User: The target is a RidA family protein from Yersinia.

Target sequence: MTELVLINSTSGQPPAGHYSHAVCAGGMVYLSGQLPVTAQGVALSQQPFDFQVRQVFANIEGILADCHCNLTSLVQVRVYLCDIALWPQFNVLYAEWLGPHKPARCVVPVPTLHHDLALEIEAVAMLPA

Starting minibinder: SRQEEIERELMEALERLRELAEKVGGEEVDESVEGIVKAVEEGDMDALKKYFLEAKDVFAPVPADLYFAALRFINRARYYLLSKQ

Predicted structure:
Amino acid sequence: MTELVLINSTSGQPPAGHYSHAVCAGGMVYLSGQLPVTAQGVALSQQPFDFQVRQVFANIEGILADCHCNLTSLVQVRVYLCDIALWPQFNVLYAEWLGPHKPARCVVPVPTLHHDLALEIEAVAMLPA
Amino acid sequence: SRQEEIERELMEALERLRELAEKVGGEEVDESVEGIVKAVEEGDMDALKKYFLEAKDVFAPVPADLYFAALRFINRARYYLLSKQ
């Protein structure tokens, strides 16, 4: 019988609202949307887009590690961009990040993200056997 | 094996971190990198959490590549140590 396991990374700030960093259920890991915010809680809205993207990637990797997963565990990635014109640059960074691993993906333009940040990424992973 | 792959990825991240740290140079950067390595060798998860939290402060005056290489190594180290439990 599988139960819900709520996971909050202890390496940074606790969730800023009514959510967990990740939820494990049924052999799957559901990550809350990650914003370009440092472990100390500093929003990187004044940093270049590539810096913000790389911070989100690092945040995701940290949560995955806490869930006993790594990048090859990713099943689905949903990317929310504040400006669709950023999609080509995002795509280059994303491919470098995941290498040969190609999870399901969508990229959706959105009007405004919290703190005027450039992107948010939510993901689903599968626990390793 | 799965464990060999985890170790290989960890060592790749360390190699990149050391390469970038050498190009930047400086006593504080070198001491921080070696502190992180020692934490991994000792299985000191609390030390790794502290280094992850403080990474921006330690590596902030240096190129972005070094900062993110440090975060990657720390994340892979956490995964490695958890995989041994």
């Amino acid at each position: 019988m599988t139960e819900l396991v709520l996971i909050n990374s202890t390496s940074g700030q606790p969730p800023a609202g009514h959510y967990s960093h990740a939820v494990c259920a049924g052999g799957m890991v559901y990550l809350s949307g990650q914003l370009p915010v440092t472990a100390q809680g500093v929003a990187l809205s004044q940093q270049p887009f590539d810096f913000q993207v790389r911070q989100v990637f690092a945040n995701i990797e940290g949560i995955l590690a806490d869930c006993h997963c790594n990048l090859t565990s990713l099943v689905q990635v949903r990317v929310y961009l504040c400006d669709i014109a950023l999609w080509p640059q995002f795509n280059v960074l994303y491919a470098e990040w995941l290498g040969p691993h190609k999870p399901a993906r969508c990229v959706v333009p959105v009007p405004t993200l919290h703190h005027d940040l450039a992107l948010e990424i939510e993901a689903v992973a599968m626990l390793p056997a | 094996s799965r464990q060999e792959e985890i170790e290989r990825e960890l060592m790749e991240a360390l190699e990149r971190l050391r390469e970038l740290a050498e190009k930047v140079g400086g006593e504080e950067v070198d001491e921080s990198v070696e502190g992180i390595v020692k934490a991994v060798e000792e299985g000191d998860m609390d030390a790794l959490k502290k280094y992850f939290l403080e990474a921006k402060d330690v590596f902030a005056p240096v190129p972005a590549d070094l900062y993110f290489a440090a975060l990657r190594f720390i994340n892979r180290a956490r995964y490695y140590l958890l995989s041994k439990q």

All structures and binding effects here are model predictions, not experimental findings. What does the binder swap A64P do in the first trial?

Expert: A64P is level by the score with the reference, the best design so far, which remains the starting sequence. In the binder's fourth helix, Pro64 rests against the target's Phe51 just as Ala64 does, so either compact side chain seems adequate.

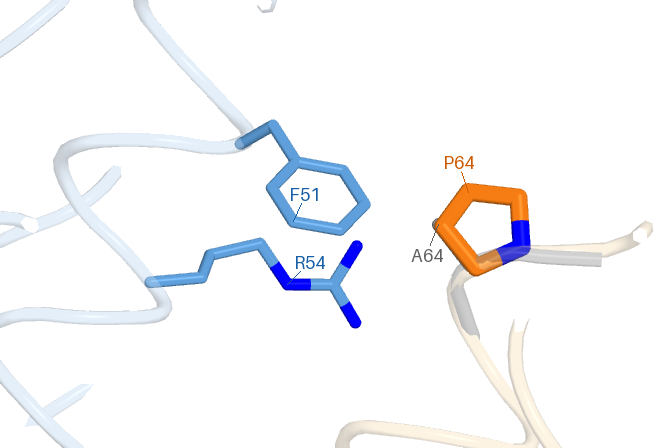
A64P near target Phe51 and Arg54, with the old side chain gray, the new one orange and target residues blue. Here and below, any dashes link polar atoms that lie close in one sampled model; only those that persist from model to model count as bonds in the text.

User: What about F68H, in the same helix?

Expert: F68H is far less likely to bind, by the model, and is dropped. The binder's Phe68 lies against the target's Phe51, Arg54 and Gln55, whereas the variant has no reliable placement on the target. Histidine is smaller and more polar, so this patch probably needs the broad nonpolar face of a phenyl ring.

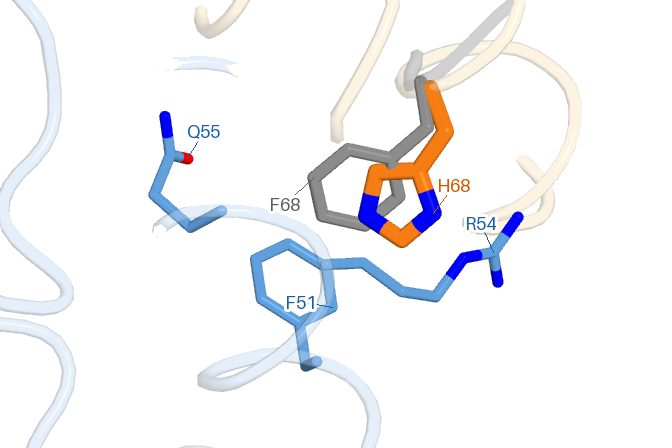
F68H laid onto the reference pose, with target Phe51, Arg54 and Gln55.

User: And D57S/R72H?

Expert: The modelled interface deteriorates sharply, and neither swap is kept. In the reference, Asp57 in the binder's third helix hydrogen-bonds to target Gln40, and Arg72 in the fourth forms a salt bridge with target Glu61. The variant cannot be docked with confidence. Shorter side chains could forfeit both links, but this trial cannot divide the blame.

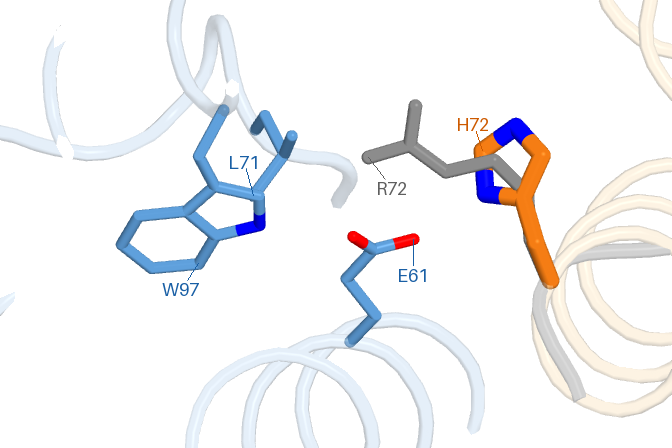
R72H overlaid on the reference pose, near target Glu61, Leu71 and Trp97.

User: How does A64P/Y79R fare?

Expert: It is much inferior by the score and is discarded. No dependable binding pose emerges. Since A64P alone is neutral, suspicion falls on Y79R. The binder's Tyr79, late in the fourth helix, covers the target's Ala65, His68, Cys69 and Asn70, and a flexible, charged arginine is probably a poor substitute for that flat ring.

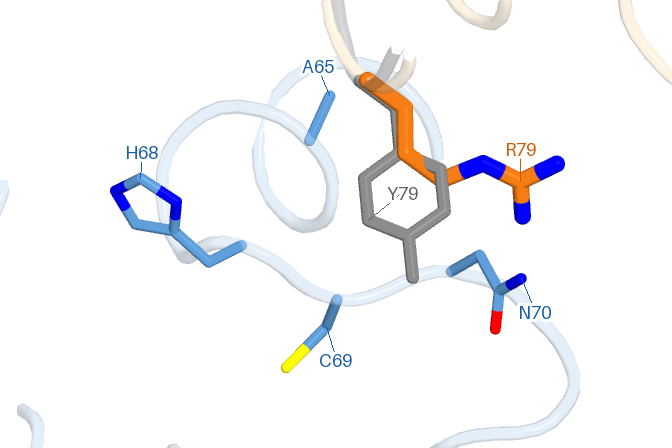
Y79R laid onto the reference pose, with target Ala65, His68, Cys69 and Asn70.

User: What happens with L53F, in the third helix?

Expert: By the model, L53F makes binding far less likely, so the reference stands. The binder's Leu53 nestles against Ala39 and Gln40 in a target loop, with a backbone hydrogen bond to Gln40. With phenylalanine the model finds no convincing arrangement, perhaps because a rigid ring is too bulky beside this loop.

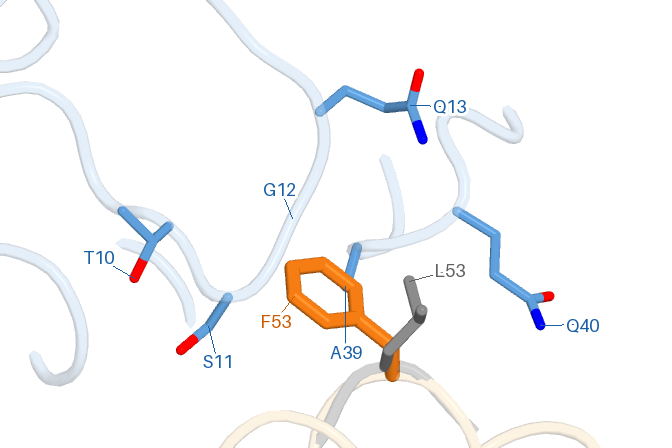
L53F overlaid on the reference pose, among target Thr10, Ser11, Gly12, Gln13, Ala39 and Gln40.

User: What does D57S do by itself?

Expert: The modelled interface deteriorates greatly, and the swap is set aside. The binder's position on the target becomes uncertain, possibly because serine, shorter and uncharged, cannot reproduce the hydrogen bond from Asp57 to target Gln40. This swap is enough to account for the D57S/R72H result, leaving the effect of R72H unknown.

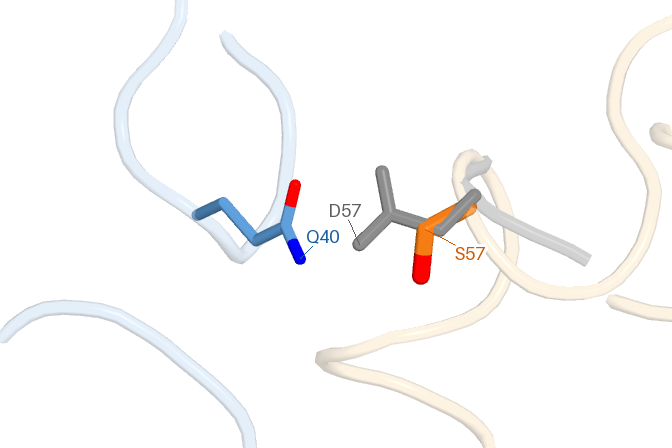
D57S laid onto the reference pose, beside target Gln40.

User: How does R2Q/K56R compare?

Expert: The pair is about even by the score and is not adopted. Near the binder's N terminus, Gln2 only grazes the target's Pro128, which Arg2 leans on, suggesting that this contact matters little. In the third helix, Arg56 meets target Phe51 as Lys56 does, one long, positive side chain standing in for another.

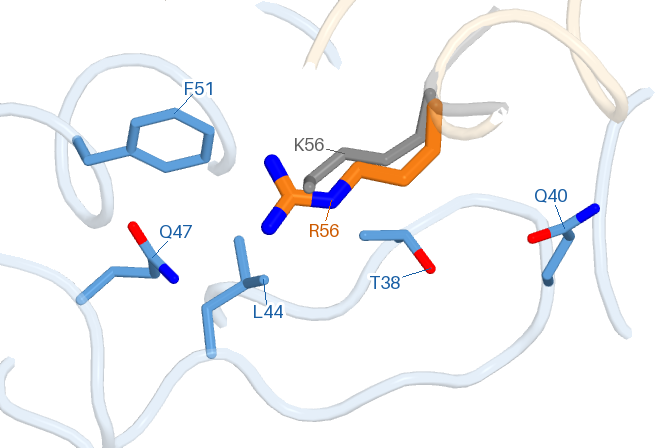
K56R with target Thr38, Gln40, Leu44, Gln47 and Phe51.

User: What comes of F52T/N75Q?

Expert: F52T/N75Q is far inferior by the score, and both swaps are dropped. The binder's Phe52 touches target Ser11 and Ala39, while its Asn75 hydrogen-bonds to the backbone of target Ala58 and sits against Glu61 and Gly62. The variant yields no trustworthy pose. Threonine may have too little reach, or glutamine too much, but the effects cannot be separated.

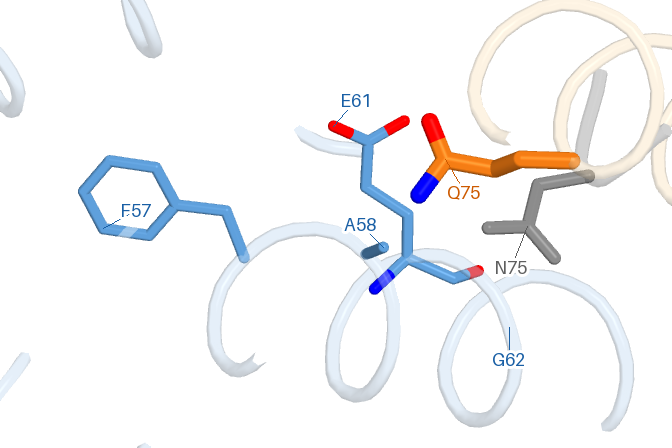
N75Q overlaid on the reference pose, near target Phe57, Ala58, Glu61 and Gly62.

User: And Y67K/R78Y, both in the fourth helix?

Expert: This variant is much less likely to bind, by the model, and is not retained. The binder's Tyr67 lies on target Phe51 and Gln55 and hydrogen-bonds to the latter. Its Arg78 forms a salt bridge with target Asp66 and hydrogen bonds to Ser11 and the Gly62 backbone. The variant has no well-defined placement, which could reflect the missing ring at 67, the missing charge at 78, or both.

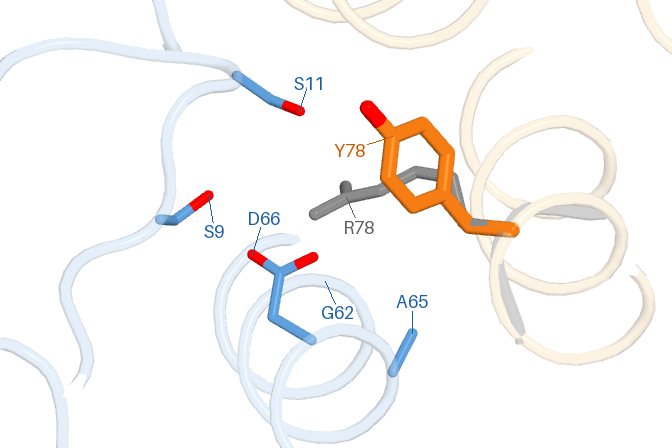
R78Y laid onto the reference pose, with target Ser9, Ser11, Gly62, Ala65 and Asp66.

User: What about L17F/E19R, in the first helix?

Expert: L17F/E19R is superior by the score and becomes the reference. Neither position touches the target consistently, before or after. Elsewhere, binder Arg16 comes near the like-charged target Arg54, and binder Arg78 stops resting on target Gly62. These contacts do not explain the gain, which might stem from the binder's own packing or charge balance.

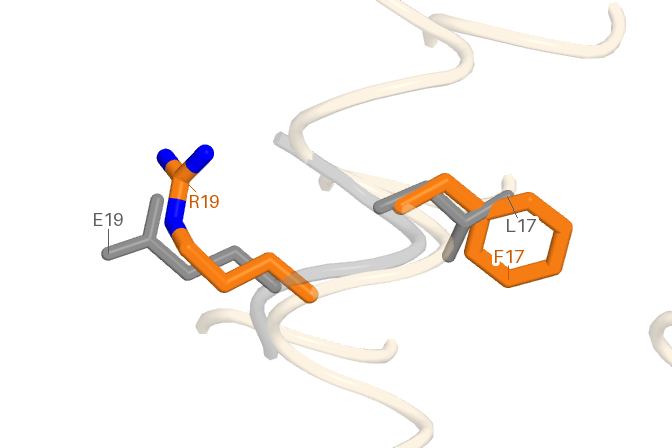
L17F/E19R, with no target residue close enough to be drawn.

User: What does K56Y do on that background?

Expert: The modelled interface improves, and K56Y is carried forward. Where the binder's Lys56 meets only target Phe51, Tyr56 also lies against Thr38 and Leu44 and hydrogen-bonds to Gln47. Lysine and arginine perform similarly here, so the gain probably comes from a ring that covers more of this partly nonpolar surface while its hydroxyl reaches a polar partner.

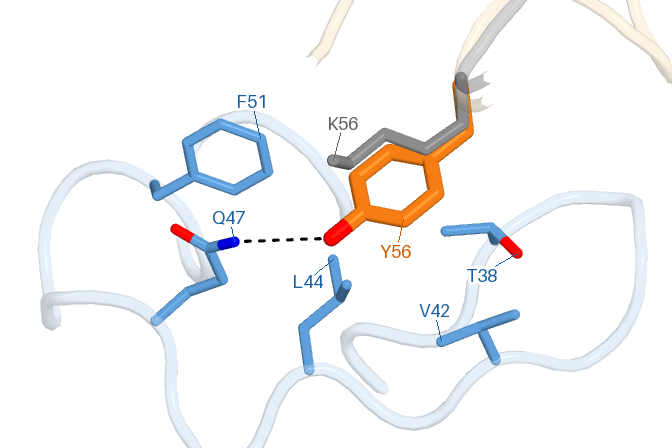
K56Y among target Thr38, Val42, Leu44, Gln47 and Phe51.

User: How does L53E/V62K turn out?

Expert: The pair is more likely to bind, by the model, and both swaps join the reference. The binder's Glu53 keeps leucine's contact with target Ala39 but not that with Gln40. Position 62, in a binder loop, has no lasting target contact with either residue. The contacts offer no clear reason for the gain, and neither swap can be credited alone. Position 53 evidently accepts a flexible, charged side chain here.

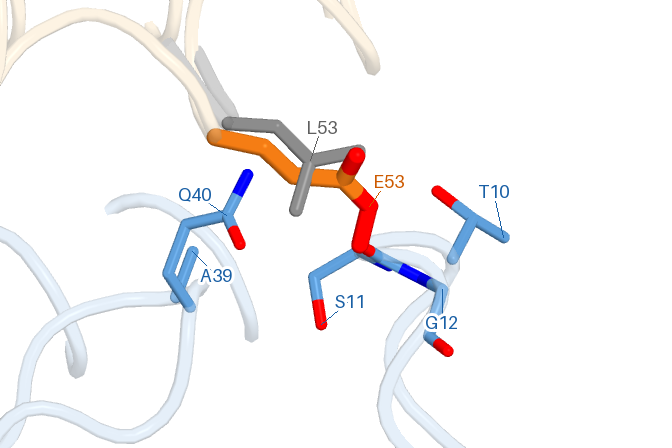
L53E near target Thr10, Ser11, Gly12, Ala39 and Gln40.

User: What is the result of Y56H/N75D?

Expert: The modelled interface deteriorates severely, so the reference is unchanged. The model cannot settle on a pose. Histidine at binder position 56 may fall short of target Leu44 and Gln47. Aspartate at 75 cannot donate asparagine's hydrogen bond to the target's Ala58 backbone, and would put a negative charge near Glu61. Either swap could be responsible.

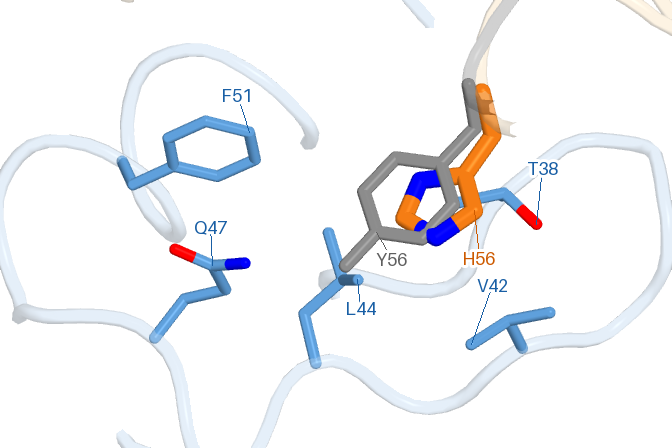
Y56H overlaid on the reference pose, with target Thr38, Val42, Leu44, Gln47 and Phe51.

User: And A13S/F52K?

Expert: A13S/F52K roughly ties with the reference by the score and is not kept. Position 13, in the binder's first helix, makes no regular target contact. Binder Phe52 now touches only target Ala39, and Lys52 keeps that contact while also touching and hydrogen-bonding to Ser11. Binder Arg78 picks up a hydrogen bond to target Thr10 and contact with Ser11. The extra contacts bring no net predicted benefit.

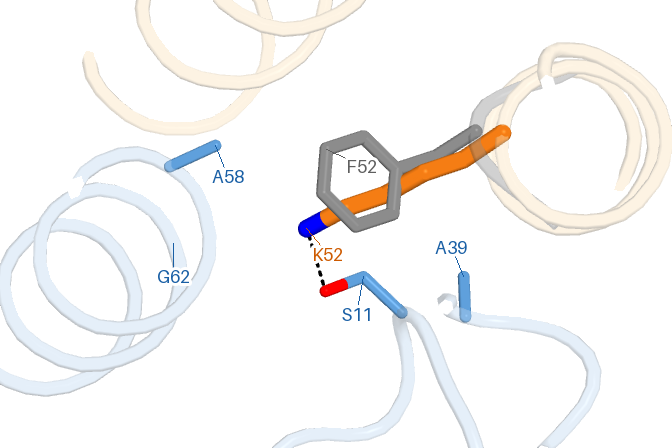
F52K with target Ser11, Ala39, Ala58 and Gly62.

User: What about Q3R/F52K?

Expert: This variant is about as likely to bind as the reference, by the model, and is also left out. Neither glutamine nor arginine at binder position 3 engages the target steadily. The binder's Lys52 and Arg78 make the same added contacts as in the previous trial. Position 52 apparently does not require a ring, although lysine's hydrogen bond may only offset the cost of confining a flexible, charged chain.

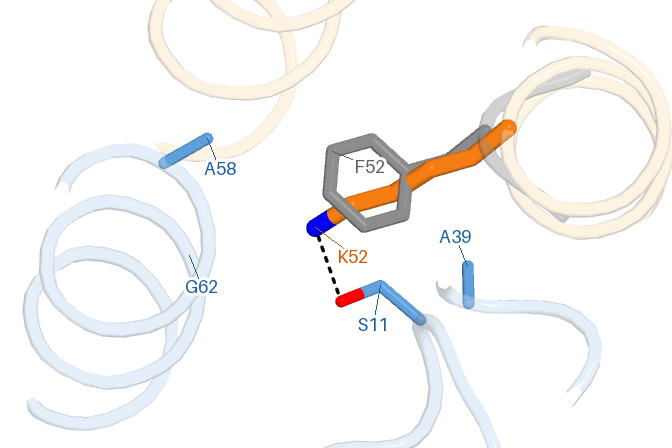
F52K near target Ser11, Ala39, Ala58 and Gly62.

User: How does N75F do?

Expert: N75F is far inferior by the score, and Asn75 stays. The binder's Phe75 lies against target Ala58, Glu61 and Gly62, but the hydrogen bond to the Ala58 backbone is gone. Nonpolar bulk seems unable to replace a well-placed amide. That reading also fits the glutamine and aspartate variants, though each of those carries another swap.

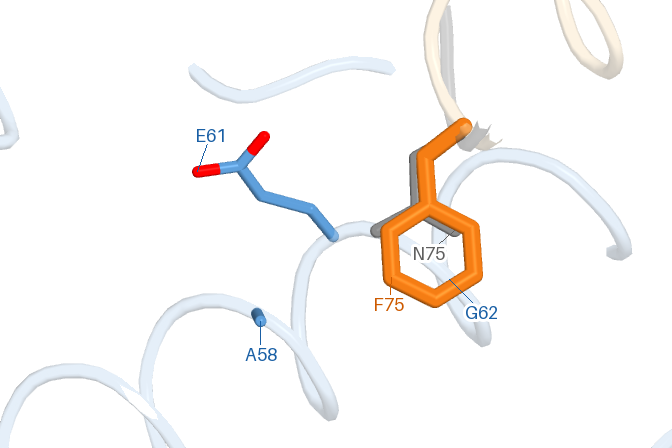
N75F against target Ala58, Glu61 and Gly62.

User: And A13S alone?

Expert: The modelled interface is essentially unchanged, and the swap is not adopted. Neither alanine nor serine at binder position 13 holds a contact with the target, so the added hydroxyl appears to have nothing to offer the interface.

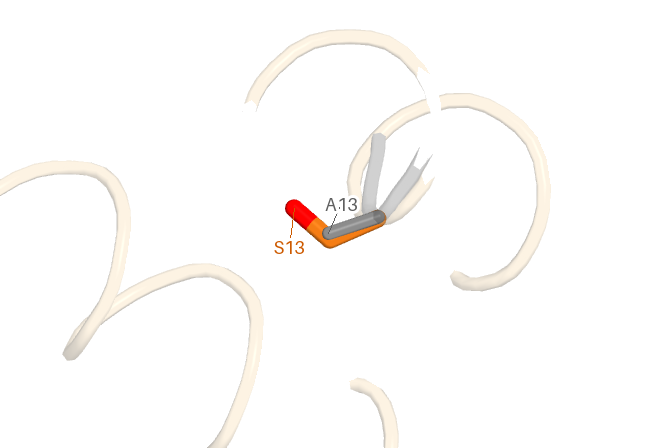
A13S, with no target residue near enough to be drawn.

User: Which design is best overall, and what does this target want from a binder?

Expert: The best design carries L17F/E19R/L53E/K56Y/V62K. It is far superior to the start by the score, and its interface is predicted with confidence.

Final sequence: SRQEEIERELMEALERFRRLAEKVGGEEVDESVEGIVKAVEEGDMDALKKYFEEAYDVFAPKPADLYFAALRFINRARYYLLSKQ

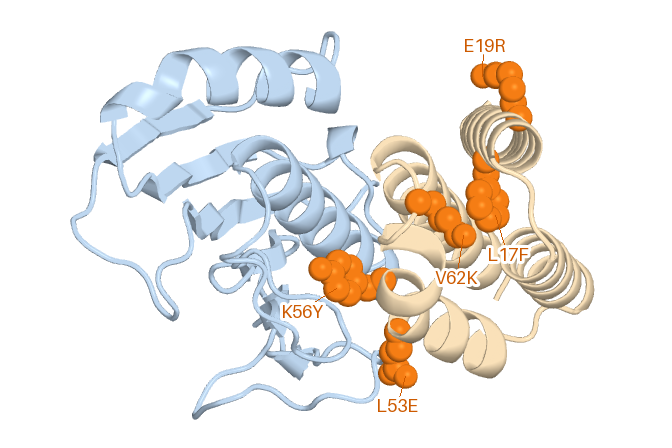
The whole final complex, with the target pale blue, the binder pale orange and side chains that differ from the start as orange spheres.

The predictions favor a binder whose third and fourth helices surround the target's Phe51 with aromatic rings: Tyr56, which also reaches Thr38, Leu44 and Gln47, then Phe68, and probably Tyr67. Farther along, they favor Tyr79 over the target's Ala65, His68, Cys69 and Asn70, and Asn75 as a compact hydrogen-bond donor to the Ala58 backbone.

Complementary charges accompany this packing, with binder Asp65, Arg72 and Arg78 paired to target Arg54, Glu61 and Asp66, though no trial isolates their value. Binder Asp57 is worth keeping, since serine is costly in the starting design, even though its bond to target Gln40 is not among the final contacts. Binder positions 2, 13, 52 and 64 allow some variation.

The predictions argue against histidine at binder position 68, phenylalanine at 53 or 75, serine at 57 and probably arginine at 79. They favor side chains matched to the local shape and polarity, since added contacts alone do not ensure better predicted binding.